Designing a minibinder against dephospho-CoA kinase

An isoleucine between two glycines, in the target's phosphate-binding loop, marked out this site on dephospho-CoA kinase from Pseudomonadota. Around it lay helices bearing hydrophobic side chains and many arginines.

Target sequence: MLVALTGGIGSGKSTVSRHFEELGVPVIDTDLIAREQVAPGMPALQEIINQFGRQVLDADGRLNRARLRQIVFDAPEKRRQLEQILHPRIRAEVARHLQRLDTPYAVVVVPLLLESGHNYSADRILVVDLPEALQIERIEQRDALSEIQIRQILAAQTDRASRRAIADDLIENSGDLAALKAATEQLHEKYLRLSAR

Starting binder, 81 residues: SFLLSVLYTEEELREVFREIKRNFRRYLEEGDEEALRRAAEILRRLKSFIGSPADLYDAIYYYAGGDRKFAERLIAAAAAQ

Backbone model:
Amino acid sequence: MLVALTGGIGSGKSTVSRHFEELGVPVIDTDLIAREQVAPGMPALQEIINQFGRQVLDADGRLNRARLRQIVFDAPEKRRQLEQILHPRIRAEVARHLQRLDTPYAVVVVPLLLESGHNYSADRILVVDLPEALQIERIEQRDALSEIQIRQILAAQTDRASRRAIADDLIENSGDLAALKAATEQLHEKYLRLSAR
Amino acid sequence: SFLLSVLYTEEELREVFREIKRNFRRYLEEGDEEALRRAAEILRRLKSFIGSPADLYDAIYYYAGGDRKFAERLIAAAAAQ
Repeated sequence: MLVALTGGIGSGKSTVSRHFEELGVPVIDTDLIAREQVAPGMPALQEIINQFGRQVLDADGRLNRARLRQIVFDAPEKRRQLEQILHPRIRAEVARHLQRLDTPYAVVVVPLLLESGHNYSADRILVVDLPEALQIERIEQRDALSEIQIRQILAAQTDRASRRAIADDLIENSGDLAALKAATEQLHEKYLRLSAR
Repeated sequence: SFLLSVLYTEEELREVFREIKRNFRRYLEEGDEEALRRAAEILRRLKSFIGSPADLYDAIYYYAGGDRKFAERLIAAAAAQ
């Protein structure tokens, strides 16, 4: 059984994933895999060099991140080309990790689910959410906000609601670390039961 | 997005948000309009790689130390120009 764990920056996603590891659950972190794919000697780095030139290397043969940022900044086509180099390789590496597992279930940590729809064919989607951040709409602040501010707040609220709607399971992170760990332990027991079916 | 993880180290990303925070505080405390423009430009570059309005807001909120009013003011001021 595969669980896709997602949440925004600062949601507590990394705390939840670390607790699953402490419980003995294999955790596949797609952000870490992405960074490893562009290490020296890796095929994705060579493809980035082929696509964008040797200027993307520093003197040590490592990816020059600052230079690559300059190349792809304000260049949606080049960002798409970079994603096309990375996505198939990340998916392949996730698949290799999953094939080696003999545990009842595993967790794959994914950044955002909605842009491409790729959840690695997970059986369950776990969302970690910051409900305090969702409370950006306070009466005193809303009354003082410009039209542009209101639109941006509403766009963020709409996007967050869409994530919650796709979740099979939800952890609401109030900032209480003990509550976050307890919620993770409860889900661990649930996932053990689900994986036994 | 994987782009953010490939294009930035964690330390680089923290430093970017510290710089945004410093410039926006100068704007709020000193009226430094050029500091506001610098913060807005850095945010615009990050938007290219984050891709989600909720994730951008959450990142700002997180690096602002959970100060919701500061995060909302920053997003709004940066979006104005």

All structures and outcomes here were predicted by computation, and none was verified by measurement. Each step made two mutations in the parent sequence, the best design up to that point. Mutated residues belong to the binder, and the partners they touch belong to the target.

1. E10→Q and D58→P removed two acids, in helices 2 and 4, that formed salt bridges with target R35 and R160 respectively. The variant ranked lower. Q10 had no steady partner, and P58 only grazed the target's glycine-rich loop and L130. Losing charge pairs probably hurt, and proline may also have strained the helix.

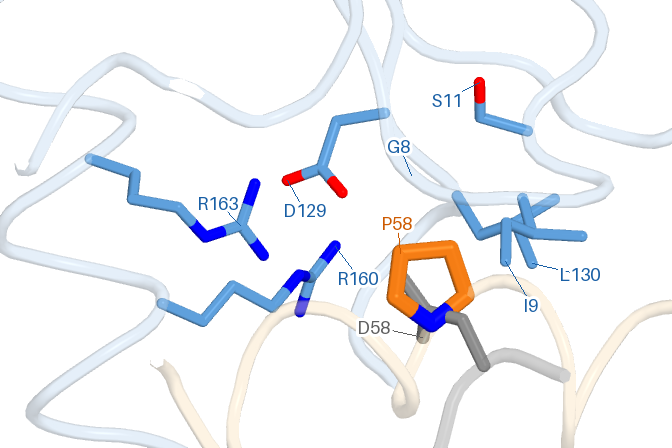
D58→P near target I9, L130 and R160, with the old side chain gray, the new one orange and target residues blue. Dashes in these pictures mark polar contacts in a single prediction; some don't hold up in repeat predictions, and the text doesn't count them.

2. V6→Y enlarged a helix 1 residue lying against target A34, V38 and L86, while K69→H changed a helix 5 residue with no steady partner. The ranking held about level. Y6 traded V38 for I90, and H69 hydrogen-bonded to target R142. Binder F2 lost some packing, which may have offset any gain.

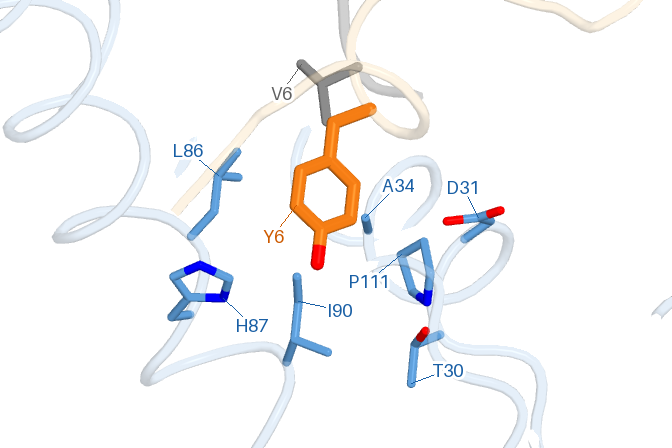
V6→Y near target A34, L86 and I90.

3. F2→A removed a helix 1 ring resting on target T30, A34, H87, I90 and P111. D55→E lengthened a helix 4 acid that touched L112 and paired with R163. The design ranked about the same. A2 hardly reached the target, and E55 lay against G8 and L112, leaving R163 to binder D58. Neither the ring nor the original salt bridge appeared essential.

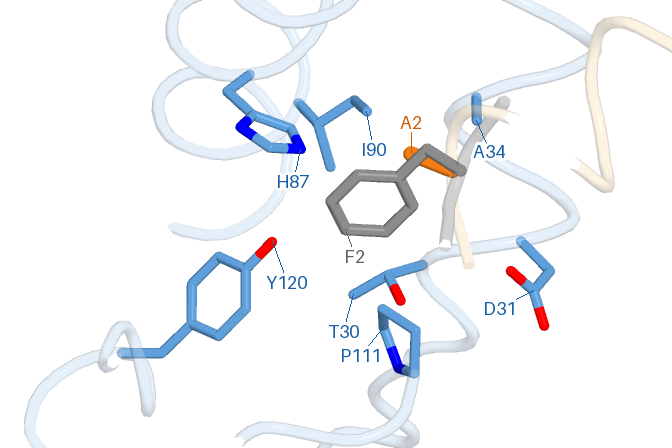
F2→A near target A34, H87, I90 and P111.

4. Y8→R replaced a loop residue lying against target R69, and K69→L altered the binder's unpartnered lysine. This pair ranked far lower. The prediction yielded no reliable binding arrangement, so new contacts could not be read. Repulsion between R8 and nearby target arginines was plausible, though the leucine could have contributed.

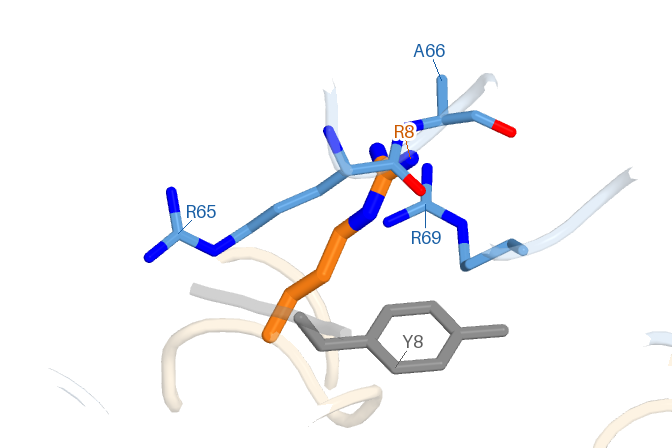
Y8→R, laid onto the parent's pose, near target R65 and R69.

5. L3→Q changed a helix 1 leucine nestled against target R79, L82 and E83. R68→D reversed a helix 5 charge that lay beside R138 and hydrogen-bonded to the E132 backbone. The result ranked below the parent sequence. Q3 hydrogen-bonded to E83 but left L82, and D68 scarcely met R138. The new polar contact apparently did not repay the lost packing and backbone bond.

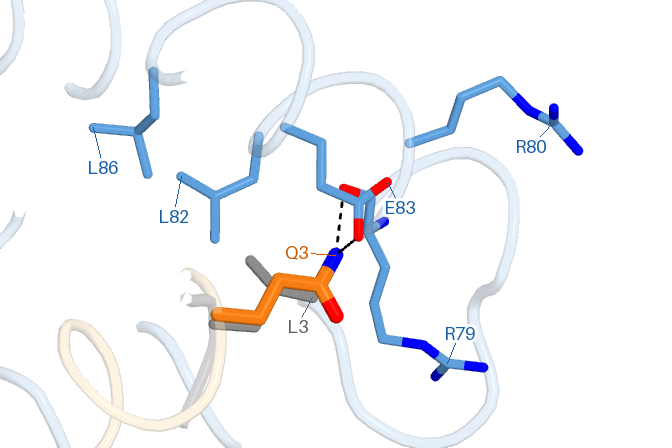
L3→Q near target R79, L82 and E83.

6. L4→E in helix 1 and E41→Q in helix 3 altered residues that only brushed target I9 and F73, respectively. The ranking fell. E4 settled against I9, Q41 had no steady partner, and binder Y57 and Y61 lost target A133. A charge beside hydrophobic I9 may have been unfavorable.

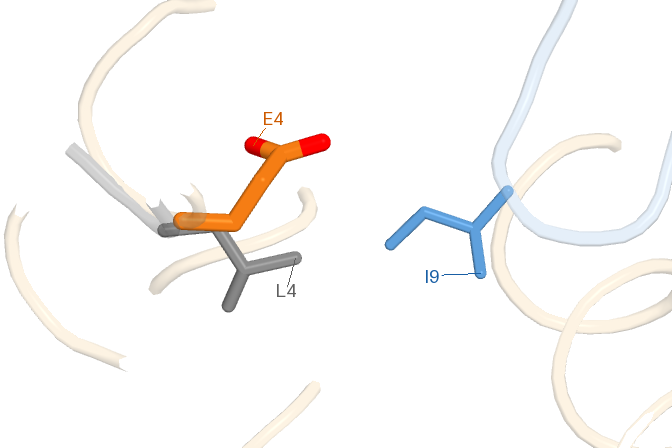
L4→E beside target I9.

7. S48→A changed a helix 3 residue whose backbone hydrogen-bonded to target R79, and I75→F enlarged a helix 5 residue touching Q152. The variant ranked higher and became the parent sequence. A48 kept the backbone bond, F75 spread across target L134, Q152, I153 and A156, and binder D58 gained a salt bridge to R163. The ring's fuller coverage of a largely hydrophobic patch was the likeliest reason, although alanine's preference for helices may have helped.

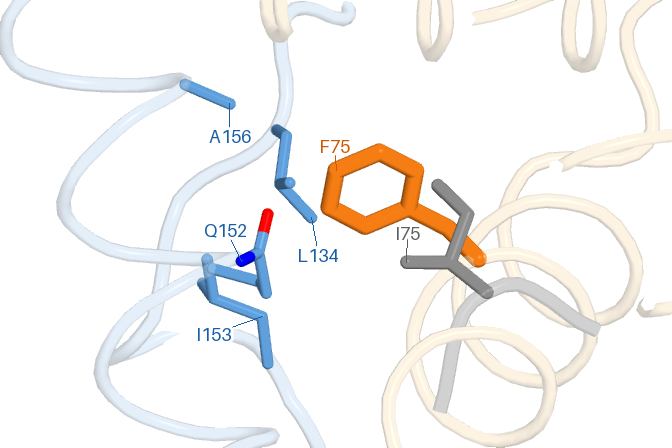
I75→F among target L134, Q152, I153 and A156.

8. F2→L shrank the ring on the target patch around I90, and K47→E replaced a lysine hydrogen-bonded to Q152. Little changed in the ranking. L2 retained only H87 and I90, while E47 made slight contact with Q152. As in step 3, position 2 seemed to tolerate reduced packing.

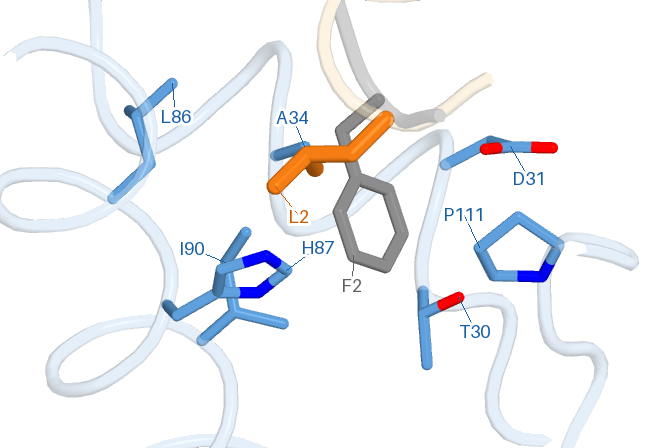
F2→L near target H87 and I90.

9. R45→E reversed a helix 3 charge resting on target F73, and D55→E again lengthened the acid beside L112 and R163. This design ranked roughly level with its parent. E45 still lay on F73, suggesting that the contact depended on the side chain's carbons more than its charge. E55 kept L112 but lost R163 and approached the like-charged E115, at no evident net cost.

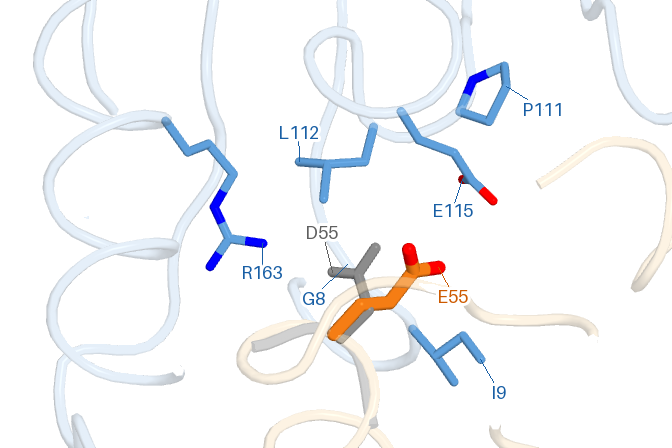
D55→E near target L112, E115 and R163.

10. Y8→F removed the hydroxyl from the ring against target R69. D58→S replaced an acid that touched L130 and bridged R160 and R163, despite lying near D129. The pair ranked lower. F8 still lay against R69, whereas S58 merely skimmed I9. Together with step 1, this pointed to the value of an acid at 58, though neither step tested it alone.

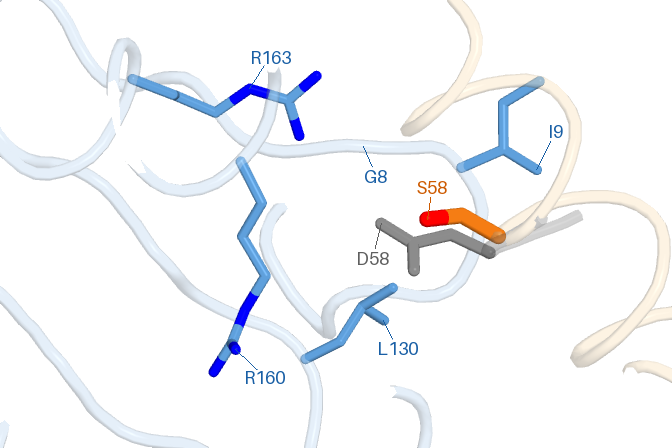
D58→S near target I9, R160 and R163.

11. F2→H put a more polar ring on the patch around target I90, and G51→P changed a loop residue with no steady partner. The design ranked above the parent sequence, and both mutations were carried forward. H2 kept the old contacts except H87, P51 found no partner, and binder L7 gained target L82. These shifts did not clearly explain the improvement. Proline may have stiffened the loop leading into helix 4, but its effect could not be separated from histidine's.

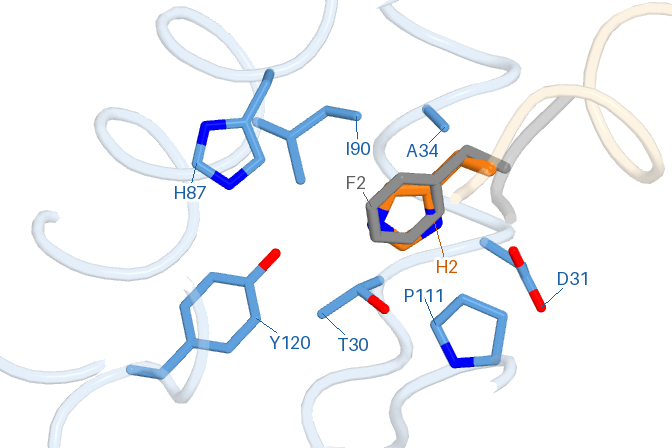
F2→H near target T30, A34, I90 and P111.

12. P53→N replaced a proline at the start of helix 4 that lay on target A155, A156 and D159. D55→N neutralized the acid paired with R163. The variant ranked far below its parent. N53 lost A155 and made a backbone hydrogen bond to D159, while N55 kept L112 and hydrogen-bonded to R163. Since position 55 had given up its salt bridge harmlessly before, suspicion fell on losing proline's rigidity and close fit.

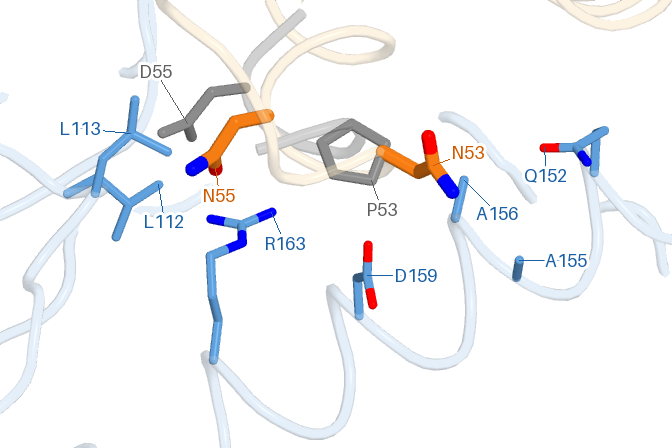
P53→N and D55→N near target L112, A155, A156, D159 and R163.

13. Y57→F trimmed a helix 4 ring lying on target L134, and G66→R added a side chain at a loop position without steady contacts. The ranking was essentially unchanged. F57 stayed on L134, and R66 just reached target G10. The tyrosine hydroxyl seemed dispensable.

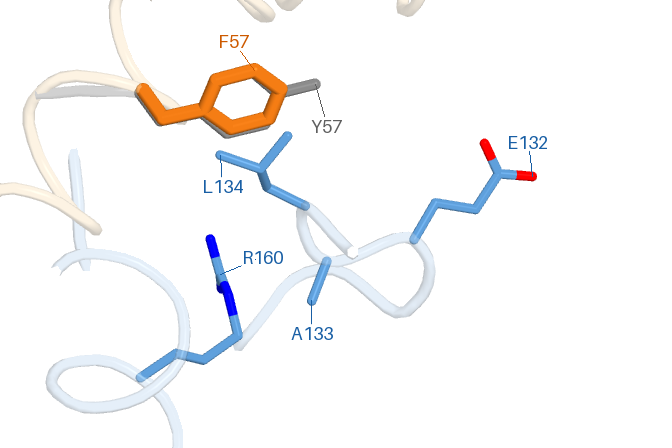
Y57→F beside target L134.

14. L3→Y enlarged the leucine against target R79, L82 and E83, while A76→Q extended a helix 5 residue whose backbone bonded to Q149. The combination ranked lower. Y3 kept its partners and Q76 added I139 and L145, but binder R44 lost its salt bridge to target D74, and binder A48 its packing on R79. The extra bulk may have displaced neighboring contacts.

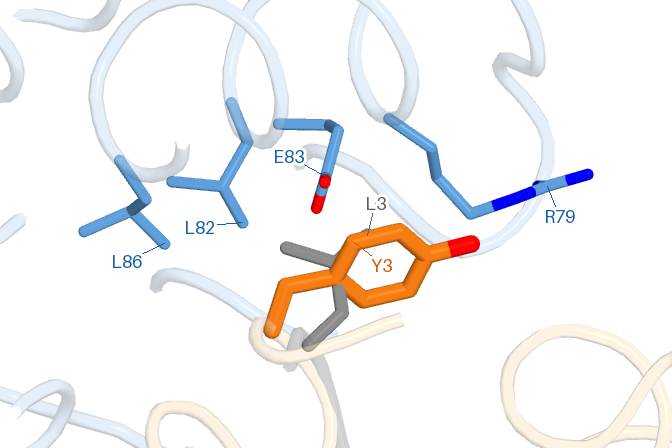
L3→Y near target R79, L82 and E83.

15. L3→V shortened the same leucine, and E12→L removed a helix 2 salt bridge to target R69. The parent sequence outranked this variant. V3 no longer reached R79, L12 hardly touched R69, and the bridge from binder R44 to target D74 disappeared. Either mutation could have been responsible, though steps 5 and 14 also hinted that leucine fitted position 3 best.

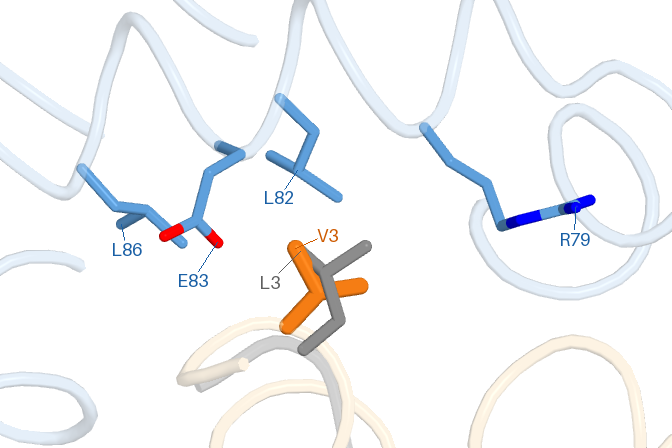
L3→V near target R79, L82 and E83.

16. D55→N neutralized the acid beside target L112 and R163, and E72→I replaced a helix 5 residue touching L134. The two designs ranked about equally. N55 kept only L112, and I72 grazed I153. Tolerance of N55 here strengthened the inference that P53→N had caused the drop in step 12.

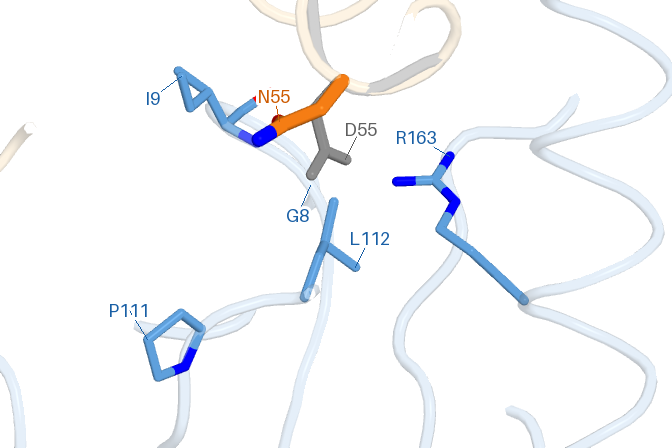
D55→N near target L112 and R163.

The best design came from step 11 and carried F2→H, S48→A, G51→P and I75→F. It ranked far higher than the start, with a confidently predicted interface.

Final binder: SHLLSVLYTEEELREVFREIKRNFRRYLEEGDEEALRRAAEILRRLKAFIPSPADLYDAIYYYAGGDRKFAERLFAAAAAQ

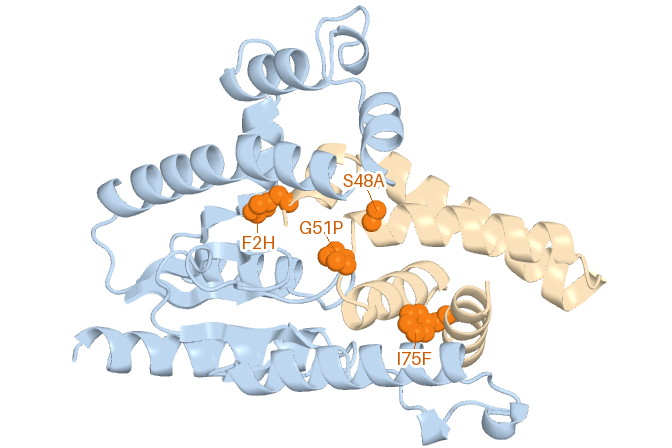
The final complex, with the target pale blue, the binder pale orange and side chains differing from the start as orange spheres.

The predictions favored a binder that combined fitted hydrophobic side chains with acids facing the target's arginines. The strongest indications, all drawn from paired mutations, were for an aromatic ring at binder position 75 against target L134, I153 and A156, proline at 53 against A155 and A156, leucine at 3 against L82, and aspartate at 58 facing R160 and R163. Binder Y8 and E12 at target R69 also appeared worth keeping, as did A48 and P51 from the improving steps. Binder L7 and F49 packed around target R69 but were never varied.

Positions 2, 55 and 57 accepted alternatives, with histidine at 2 in the best design. The predictions argued against removing the acid at 58 or the proline at 53, resizing the leucine at 3 or making it polar, and placing an acid beside target I9 or a positive charge beside target R69.